The binder covered a largely helical surface of a YhaV family toxin, from a type II toxin-antitoxin system of Shewanella. On this surface, aliphatic and aromatic side chains lay among several acidic ones, bordered by a short loop and the toxin's C-terminal tail. All structures and outcomes described here were computed, so they are predictions of binding rather than measurements.

Target sequence: MNWAKLWHPIYEEKYLALLTLVEREIEHSPEHFYESKIYKFFECVTDCMENRIFIDPTLPEFVLGNTLGKEHRDWRRAKKGMPNRYRLFFKYATVNEHIVLAWFNDENTLRKAGSKTDVYEVFKKMLSRGEIPSDMQELITASSVTKIQKIT

Starting binder sequence: KETYEDLLKEAEEFYEKYGDKMTKSDRKQLEVIIAILQNRIENENFSEKLLSGLRIAFTSLRDKVLEALQ

Predicted starting complex, target first:
Amino acid sequence: MNWAKLWHPIYEEKYLALLTLVEREIEHSPEHFYESKIYKFFECVTDCMENRIFIDPTLPEFVLGNTLGKEHRDWRRAKKGMPNRYRLFFKYATVNEHIVLAWFNDENTLRKAGSKTDVYEVFKKMLSRGEIPSDMQELITASSVTKIQKIT
Amino acid sequence: KETYEDLLKEAEEFYEKYGDKMTKSDRKQLEVIIAILQNRIENENFSEKLLSGLRIAFTSLRDKVLEALQ
């Protein structure tokens, strides 16, 4: 598969903000930046997207079922490889070979069943409010090509 | 050589020569250093504080990798 790899502006903003924090860690603790929680989180996010989702978005580990509601069964999330209580959400379409990264949570929206700040409750609200389109074609139109590390 | 481009060249050459011999974690660290350098050069967004940090981070990582291969 030769996937088109996109990200929604909300994902892009969070990703670039995280990268800026990593740069600050390098400035302040260059010999030990990799020991920081910020770097480790960035490493988890980039590893999930580059080495798992972009390699094969169809893996069973990404399937959600009815967690976001019956109308959103085609959404996927990475749980394995992310820190405990964190999720990374994406959608894909095999027909046109597109993957769109949509959102990942932070310390204010950790997974906590029954909580209004629970990661799934927050994402479900983002979808219902139209902040992130749930329709795949609308999602693709709203998204741009990822600008990821160009090391091969 | 103290510029972003000089450091990028050094890091890319090290990655090419030793990338397959690094642990997954060390390889990822180097990839992040390289990506930051590439992004800053492309956007012409240069900071001497960041360059100094990147130089130290790369040198420390390089020495760690070479020591592990002895």

The starting binder used mainly its second and third helices. From the second, V32, I33 and I36 met the target's Y39, F42, F33 and L19, while K28 and R40 formed salt bridges. From the third, L50 and L54 lay along the target's E23, I26 and E27, and I56 and A57 faced its P30 loop. Each variant was built on the best design so far, and all substitutions refer to the binder.

The first variant combined Q29A, R40Q and S60F, and scored level with the starting design, which was retained. Alanine kept only a faint contact with the target's Y34 and Y39, glutamine gave up the salt bridge to target E23, and phenylalanine lay against target E31 as serine had. Binder K28 also changed acidic partners. Unless opposing effects cancelled, neither the Q29 contacts nor the R40 salt bridge was essential.

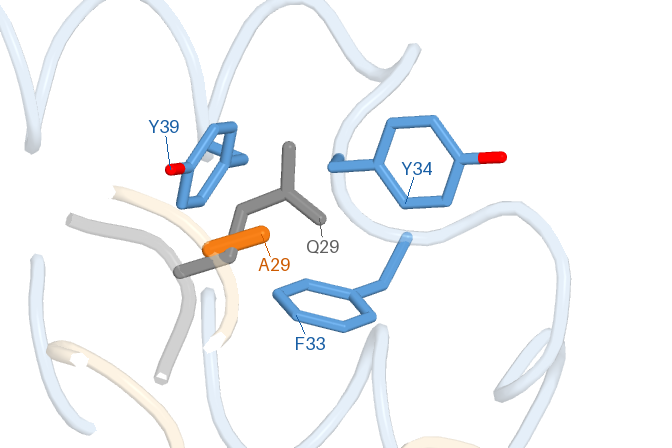
Q29A beside target F33, Y34 and Y39, with the old side chain gray, the new one orange and target residues blue. Throughout, dashed lines are the polar contacts of just the one model drawn; the discussion ignores those that don't recur across predictions.

With E31V, I33P and L50V, the modelled interface deteriorated sharply. Binder position 31 lost target I151, and position 50 kept target E27 but no longer reached E23. Proline still touched target F33, but it lacks a backbone amide hydrogen and may have distorted the second helix. The damage could not be assigned to any one substitution.

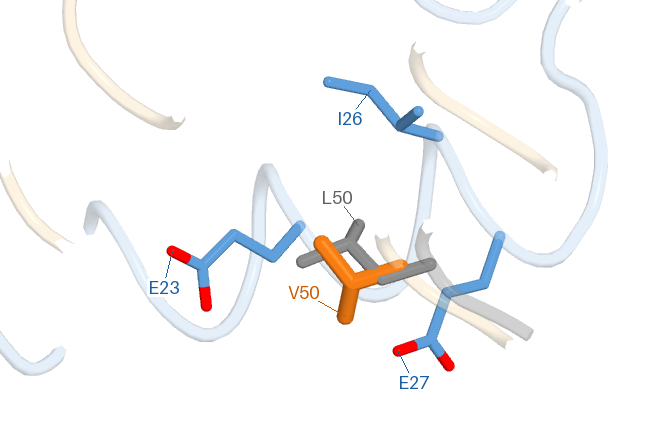
L50V beside target E23, I26 and E27.

L50D alone scored far below the starting design, and the complex could no longer be modelled with confidence. Leucine had rested against the target's E23 and E27, whose side chains offer nonpolar stems ending in negative charges. Aspartate probably both removed that packing and introduced repulsion.

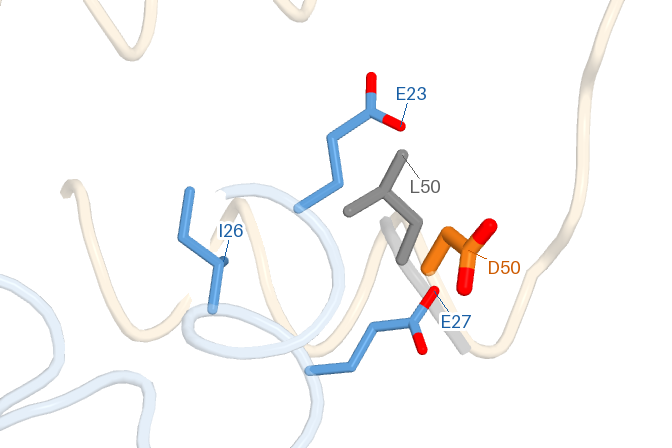
L50D, laid onto the earlier design's pose, beside target E23, I26 and E27.

A57Q also caused a large deterioration in the modelled interface. Alanine had fitted against the target's P30 and F33, whereas glutamine kept only F33, and binder K28 lost its salt bridge to target E50. The space beside the loop appeared to suit a methyl group better than a long, polar side chain.

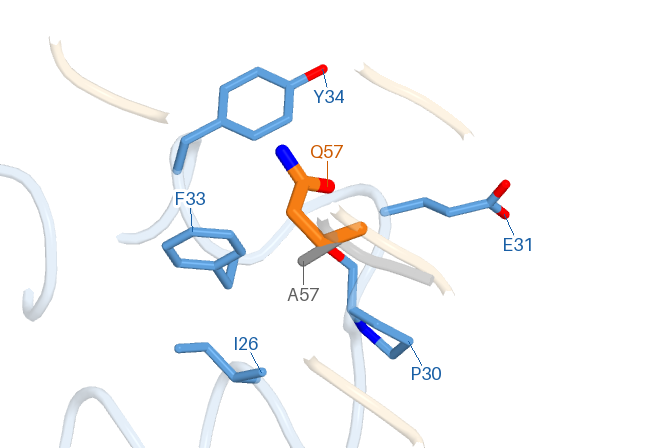
A57Q beside target I26, P30, E31, F33 and Y34.

A variant carrying K49S, L50F and A57S scored below the starting design. Serine at binder position 49 only grazed target E27, but phenylalanine added target I26 to leucine's partners, and serine at 57 formed a hydrogen bond to the backbone of target P30. These new contacts did not yield a better design, and which substitution was responsible remained unresolved.

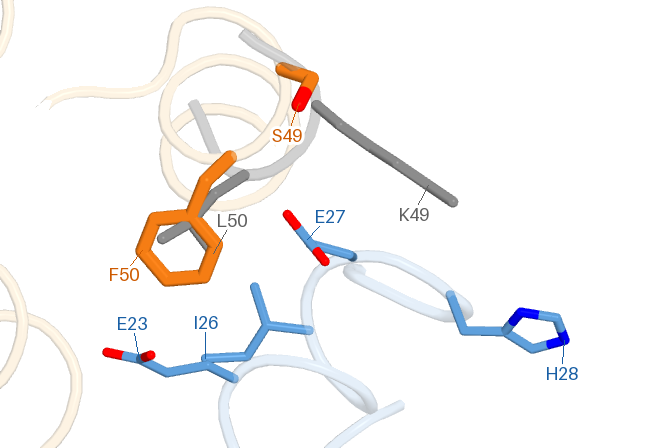
L50F and K49S beside target E23, I26, E27 and H28.

V32I improved the modelled interface and became the best design so far. Isoleucine preserved valine's contacts with the target's Y39 and F42 and extended to its E43. The pose also shifted: binder K28 left target T46 and E50 for salt bridges with E43 and D47, and binder N39 reached I148 in the target's tail. The extra carbon may have helped by filling space beside the aromatic rings, or by reseating the binder.

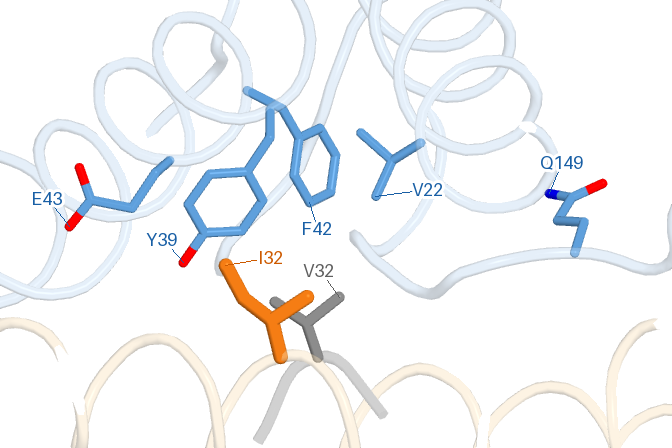
V32I beside target V22, Y39, F42, E43 and Q149.

A35L, N39F and N43E were then added together, and the variant scored above the V32I design, replacing it as the best design so far. Leucine reached target I148 from a position where alanine had made no lasting contact. Phenylalanine kept asparagine's contact with I148 and added the target's L16, L19 and K147, spanning the helix and the tail. Glutamate gave up a hydrogen bond to the I148 backbone and a contact with target K150, and only brushed K147. Greater burial of nonpolar surface was a plausible explanation, although the individual contributions were not separated.

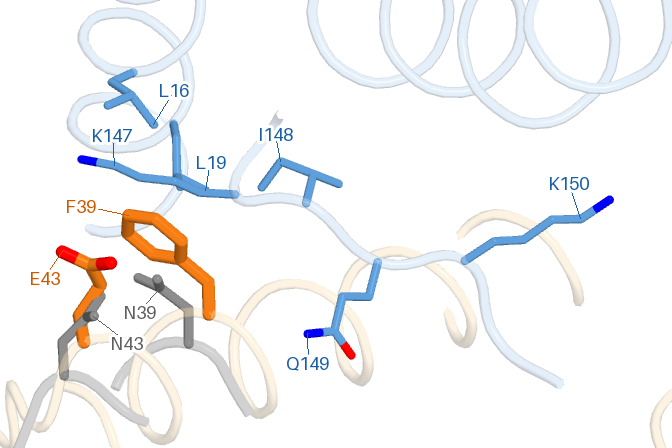
N39F and N43E beside target L16, L19, K147, I148, Q149 and K150.

The combination of Q29I, I34F and K49D left the modelled interface essentially unchanged and was not carried forward. Isoleucine kept target Y34 and gained F33, which binder I33 lost. Phenylalanine remained against target I151, and aspartate against target E27. That an acid was accepted at position 49, unlike at 50, suggested a more exposed site.

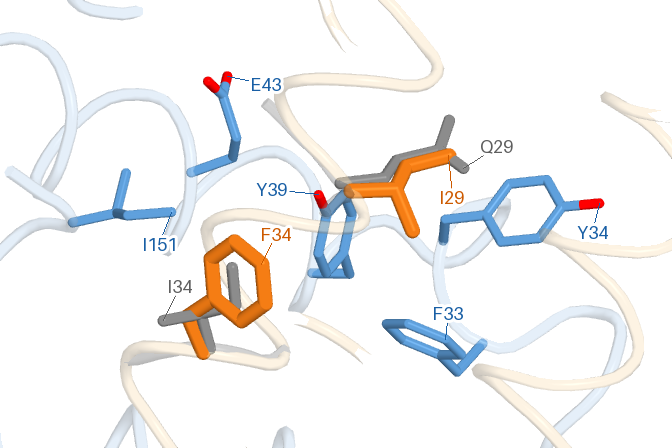
Q29I and I34F beside target F33, Y34, Y39, E43 and I151.

S25N, S47A and L50V together scored below the best design so far. The serines had made only marginal contacts, with the target's E43 and E27 respectively, and both were lost. Valine failed to reach target I26, which leucine touched in this design, and binder I33 lost target F33. The shorter side chain at 50 was a reasonable suspect, since every variant replacing that leucine had fared worse, but it was not tested alone.

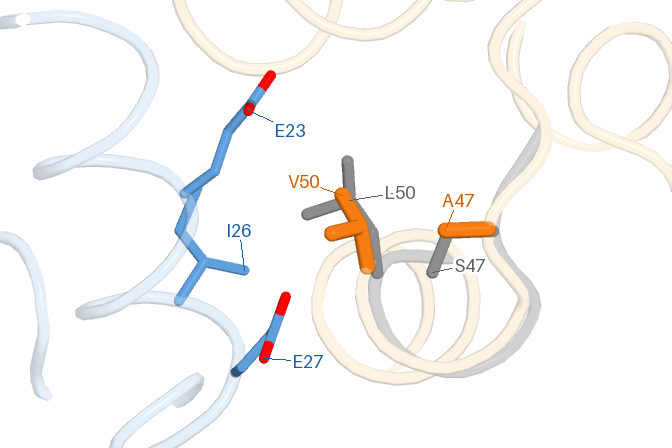
L50V and S47A beside target E23, I26 and E27.

The modelled interface deteriorated markedly with L35F, E43W and A57L. Phenylalanine added the target's Y15 and F42 to I148, while tryptophan, like glutamate, only skimmed target K147. Leucine at 57 gained the target's I26 and Y34, including a backbone hydrogen bond to the latter. However, binder I33 lost target F33, and binder I36 lost L19 and E23. The added bulk may have prised the second helix from its seat, consistent with the poor result for A57Q.

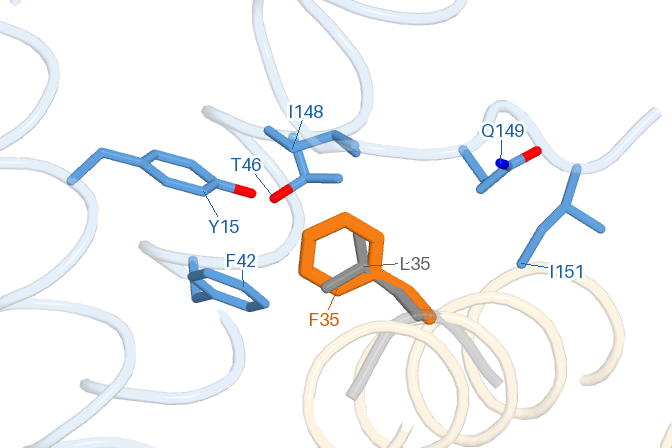
L35F beside target Y15, F42, T46, I148, Q149 and I151.

I32F scored below the best design so far. The ring retained the target's Y39 and F42 and reached L19, V22, I26 and F33, but it lost T46, and the neighbouring binder I33 lost F33. Phenylalanine was probably too large to occupy this site without disturbing the surrounding packing.

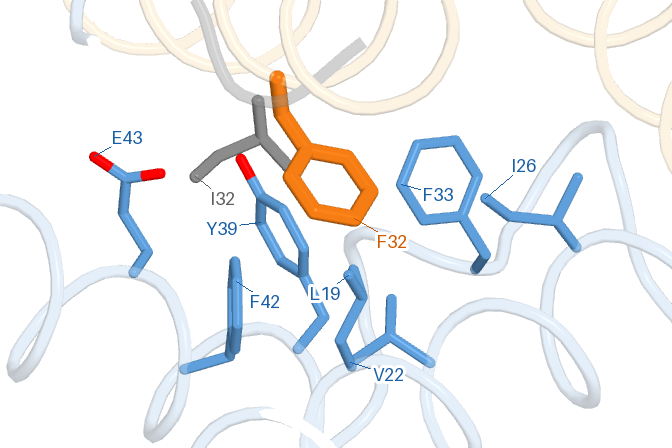
I32F beside target L19, V22, I26, F33, Y39, F42 and E43.

The reversion I32V made no appreciable difference to the modelled interface, and isoleucine was kept. Valine held the target's Y39 and F42 but not T46. Isoleucine's earlier advantage therefore seemed to depend on context, perhaps mattering less once binder L35 and F39 were present.

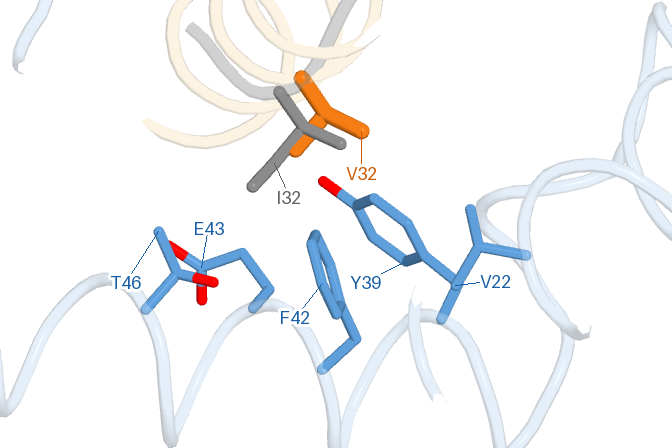
I32V beside target V22, Y39, F42, E43 and T46.

With F39E, the modelled interface deteriorated. Glutamate kept target I148 but lost L16, L19 and K147, and it brought a negative charge close to target E23. This supported a role for phenylalanine in the earlier improvement, although lost packing and added repulsion could not be distinguished.

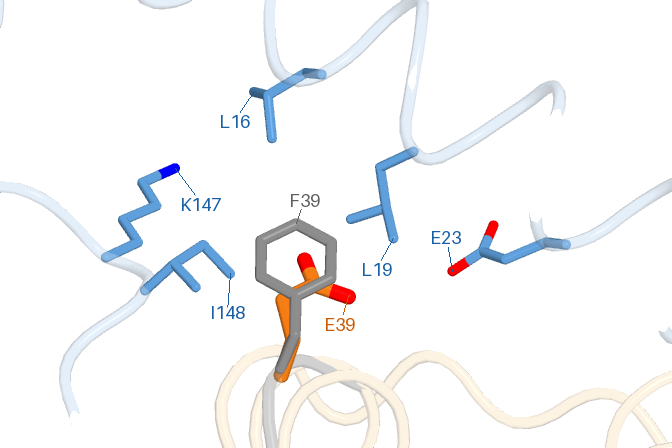
F39E beside target L16, L19, E23, K147 and I148.

I56V scored on a par with the best design so far and was not adopted. Valine touched the target's P30 and E31 just as isoleucine had, so the extra carbon apparently contributed little at this loop.

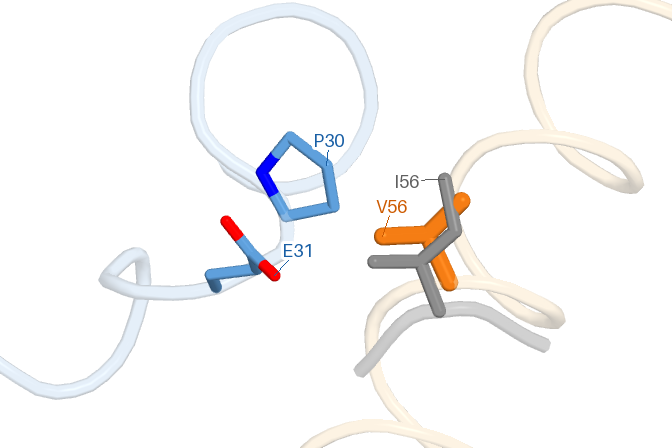
I56V beside target P30 and E31.

Q29M likewise left the modelled interface about the same. Methionine kept target Y34 and picked up F33, while binder I33 lost that ring, repeating the exchange seen with Q29I. A more hydrophobic residue here seemed to redistribute the packing without adding to it.

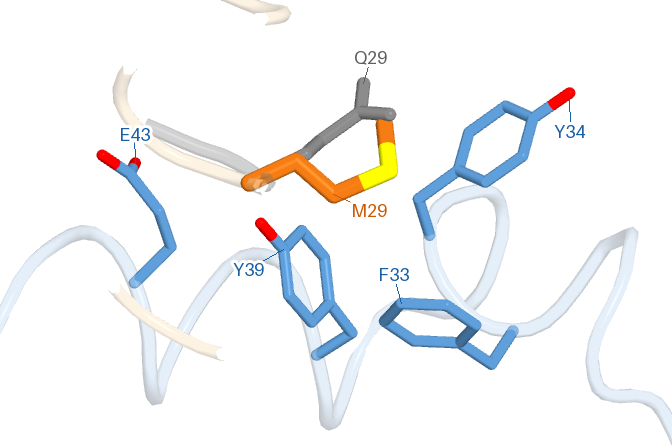
Q29M beside target F33, Y34, Y39 and E43.

K28R neither improved nor worsened the modelled interface appreciably, and lysine stayed. Lysine had lain against target E43 and formed a salt bridge with D47, whereas arginine paired with E43 itself. This acidic patch appeared to accept either basic side chain, with no fixed partner required.

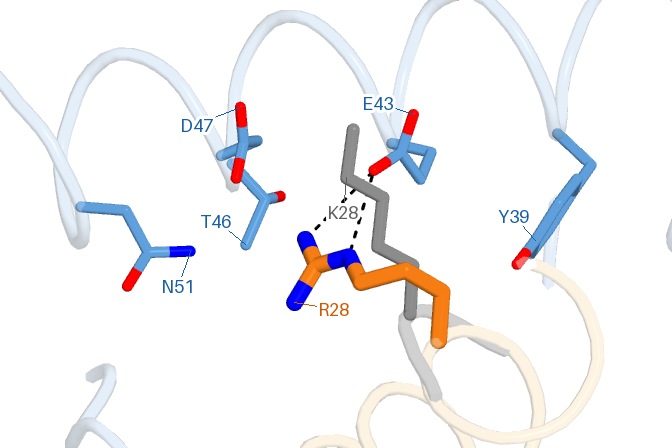
K28R beside target Y39, E43, T46, D47 and N51.

The variant with Y15K, I36K and R40E scored far below the best design so far. Binder position 15 lost target I151, as did binder I34. Lysine at 36 formed a salt bridge with target E23 but placed a charged residue against the nonpolar L19, while glutamate at 40 replaced attraction to E23 with a like charge. Because the R40Q variant had tolerated losing that salt bridge, repulsion or disrupted packing was the likelier cause.

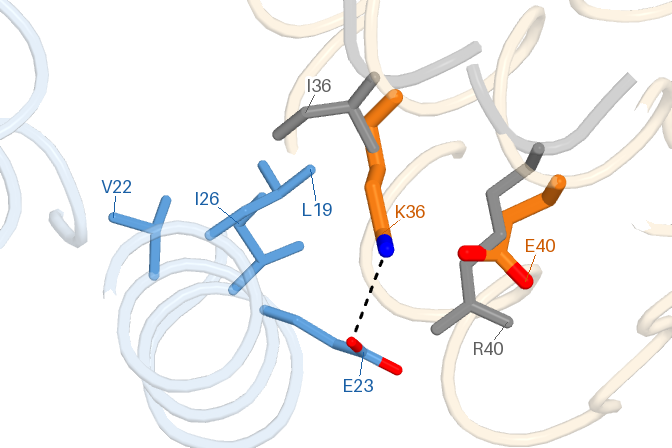
I36K and R40E beside target L19, V22, E23 and I26.

I34V scored about the same as the best design so far and was not retained. Valine maintained the contact with target I151, as phenylalanine had, suggesting that nonpolar side chains of quite different sizes served here.

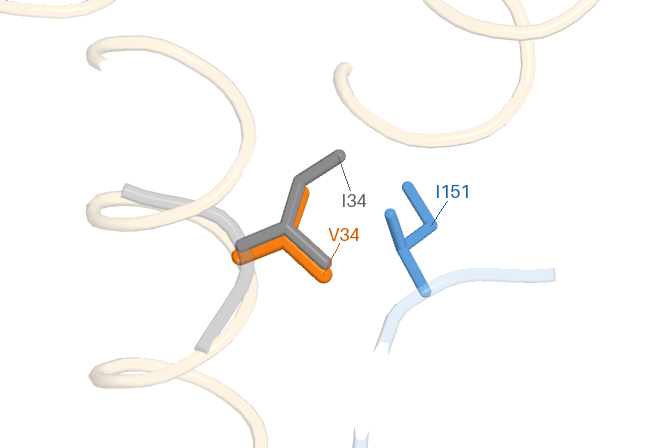
I34V beside target I151.

The best design overall carried V32I, A35L, N39F and N43E. It scored above the starting design, and its interface was predicted with confidence.

Final binder sequence: KETYEDLLKEAEEFYEKYGDKMTKSDRKQLEIIILILQFRIEEENFSEKLLSGLRIAFTSLRDKVLEALQ

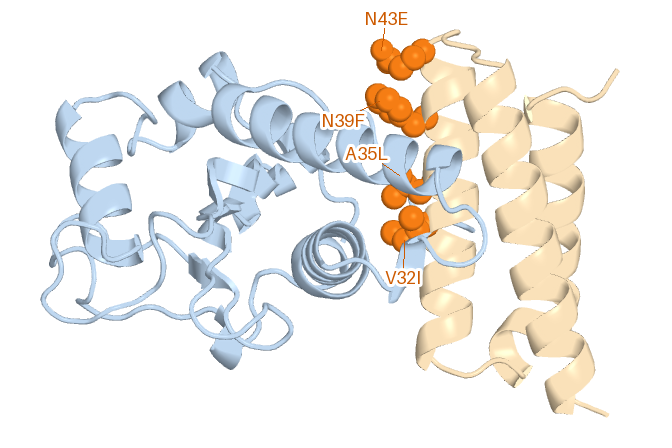
The final complex, with the target pale blue, the binder pale orange and the side chains that differ from the start as orange spheres.

Taken together, the predictions favoured a closely fitted hydrophobic interface. On the binder's second helix, this meant isoleucine or valine at 32 against the target's Y39 and F42, and phenylalanine at 39 spanning its L16, L19 and I148. Leucine at 35 and isoleucine at 36 completed that face, although neither was tested alone. On the third helix, the predictions favoured leucine at 50 along the target's E23, I26 and E27, and alanine at 57 against its P30 and F33. Either lysine or arginine suited binder position 28, and positions 29, 34, 49 and 56 accepted some variation. The changes to avoid were acids near target E23 (at binder positions 39, 50 and possibly 40), probably proline within the second helix, and bulky side chains at 32 or 57, even where they reached new target residues.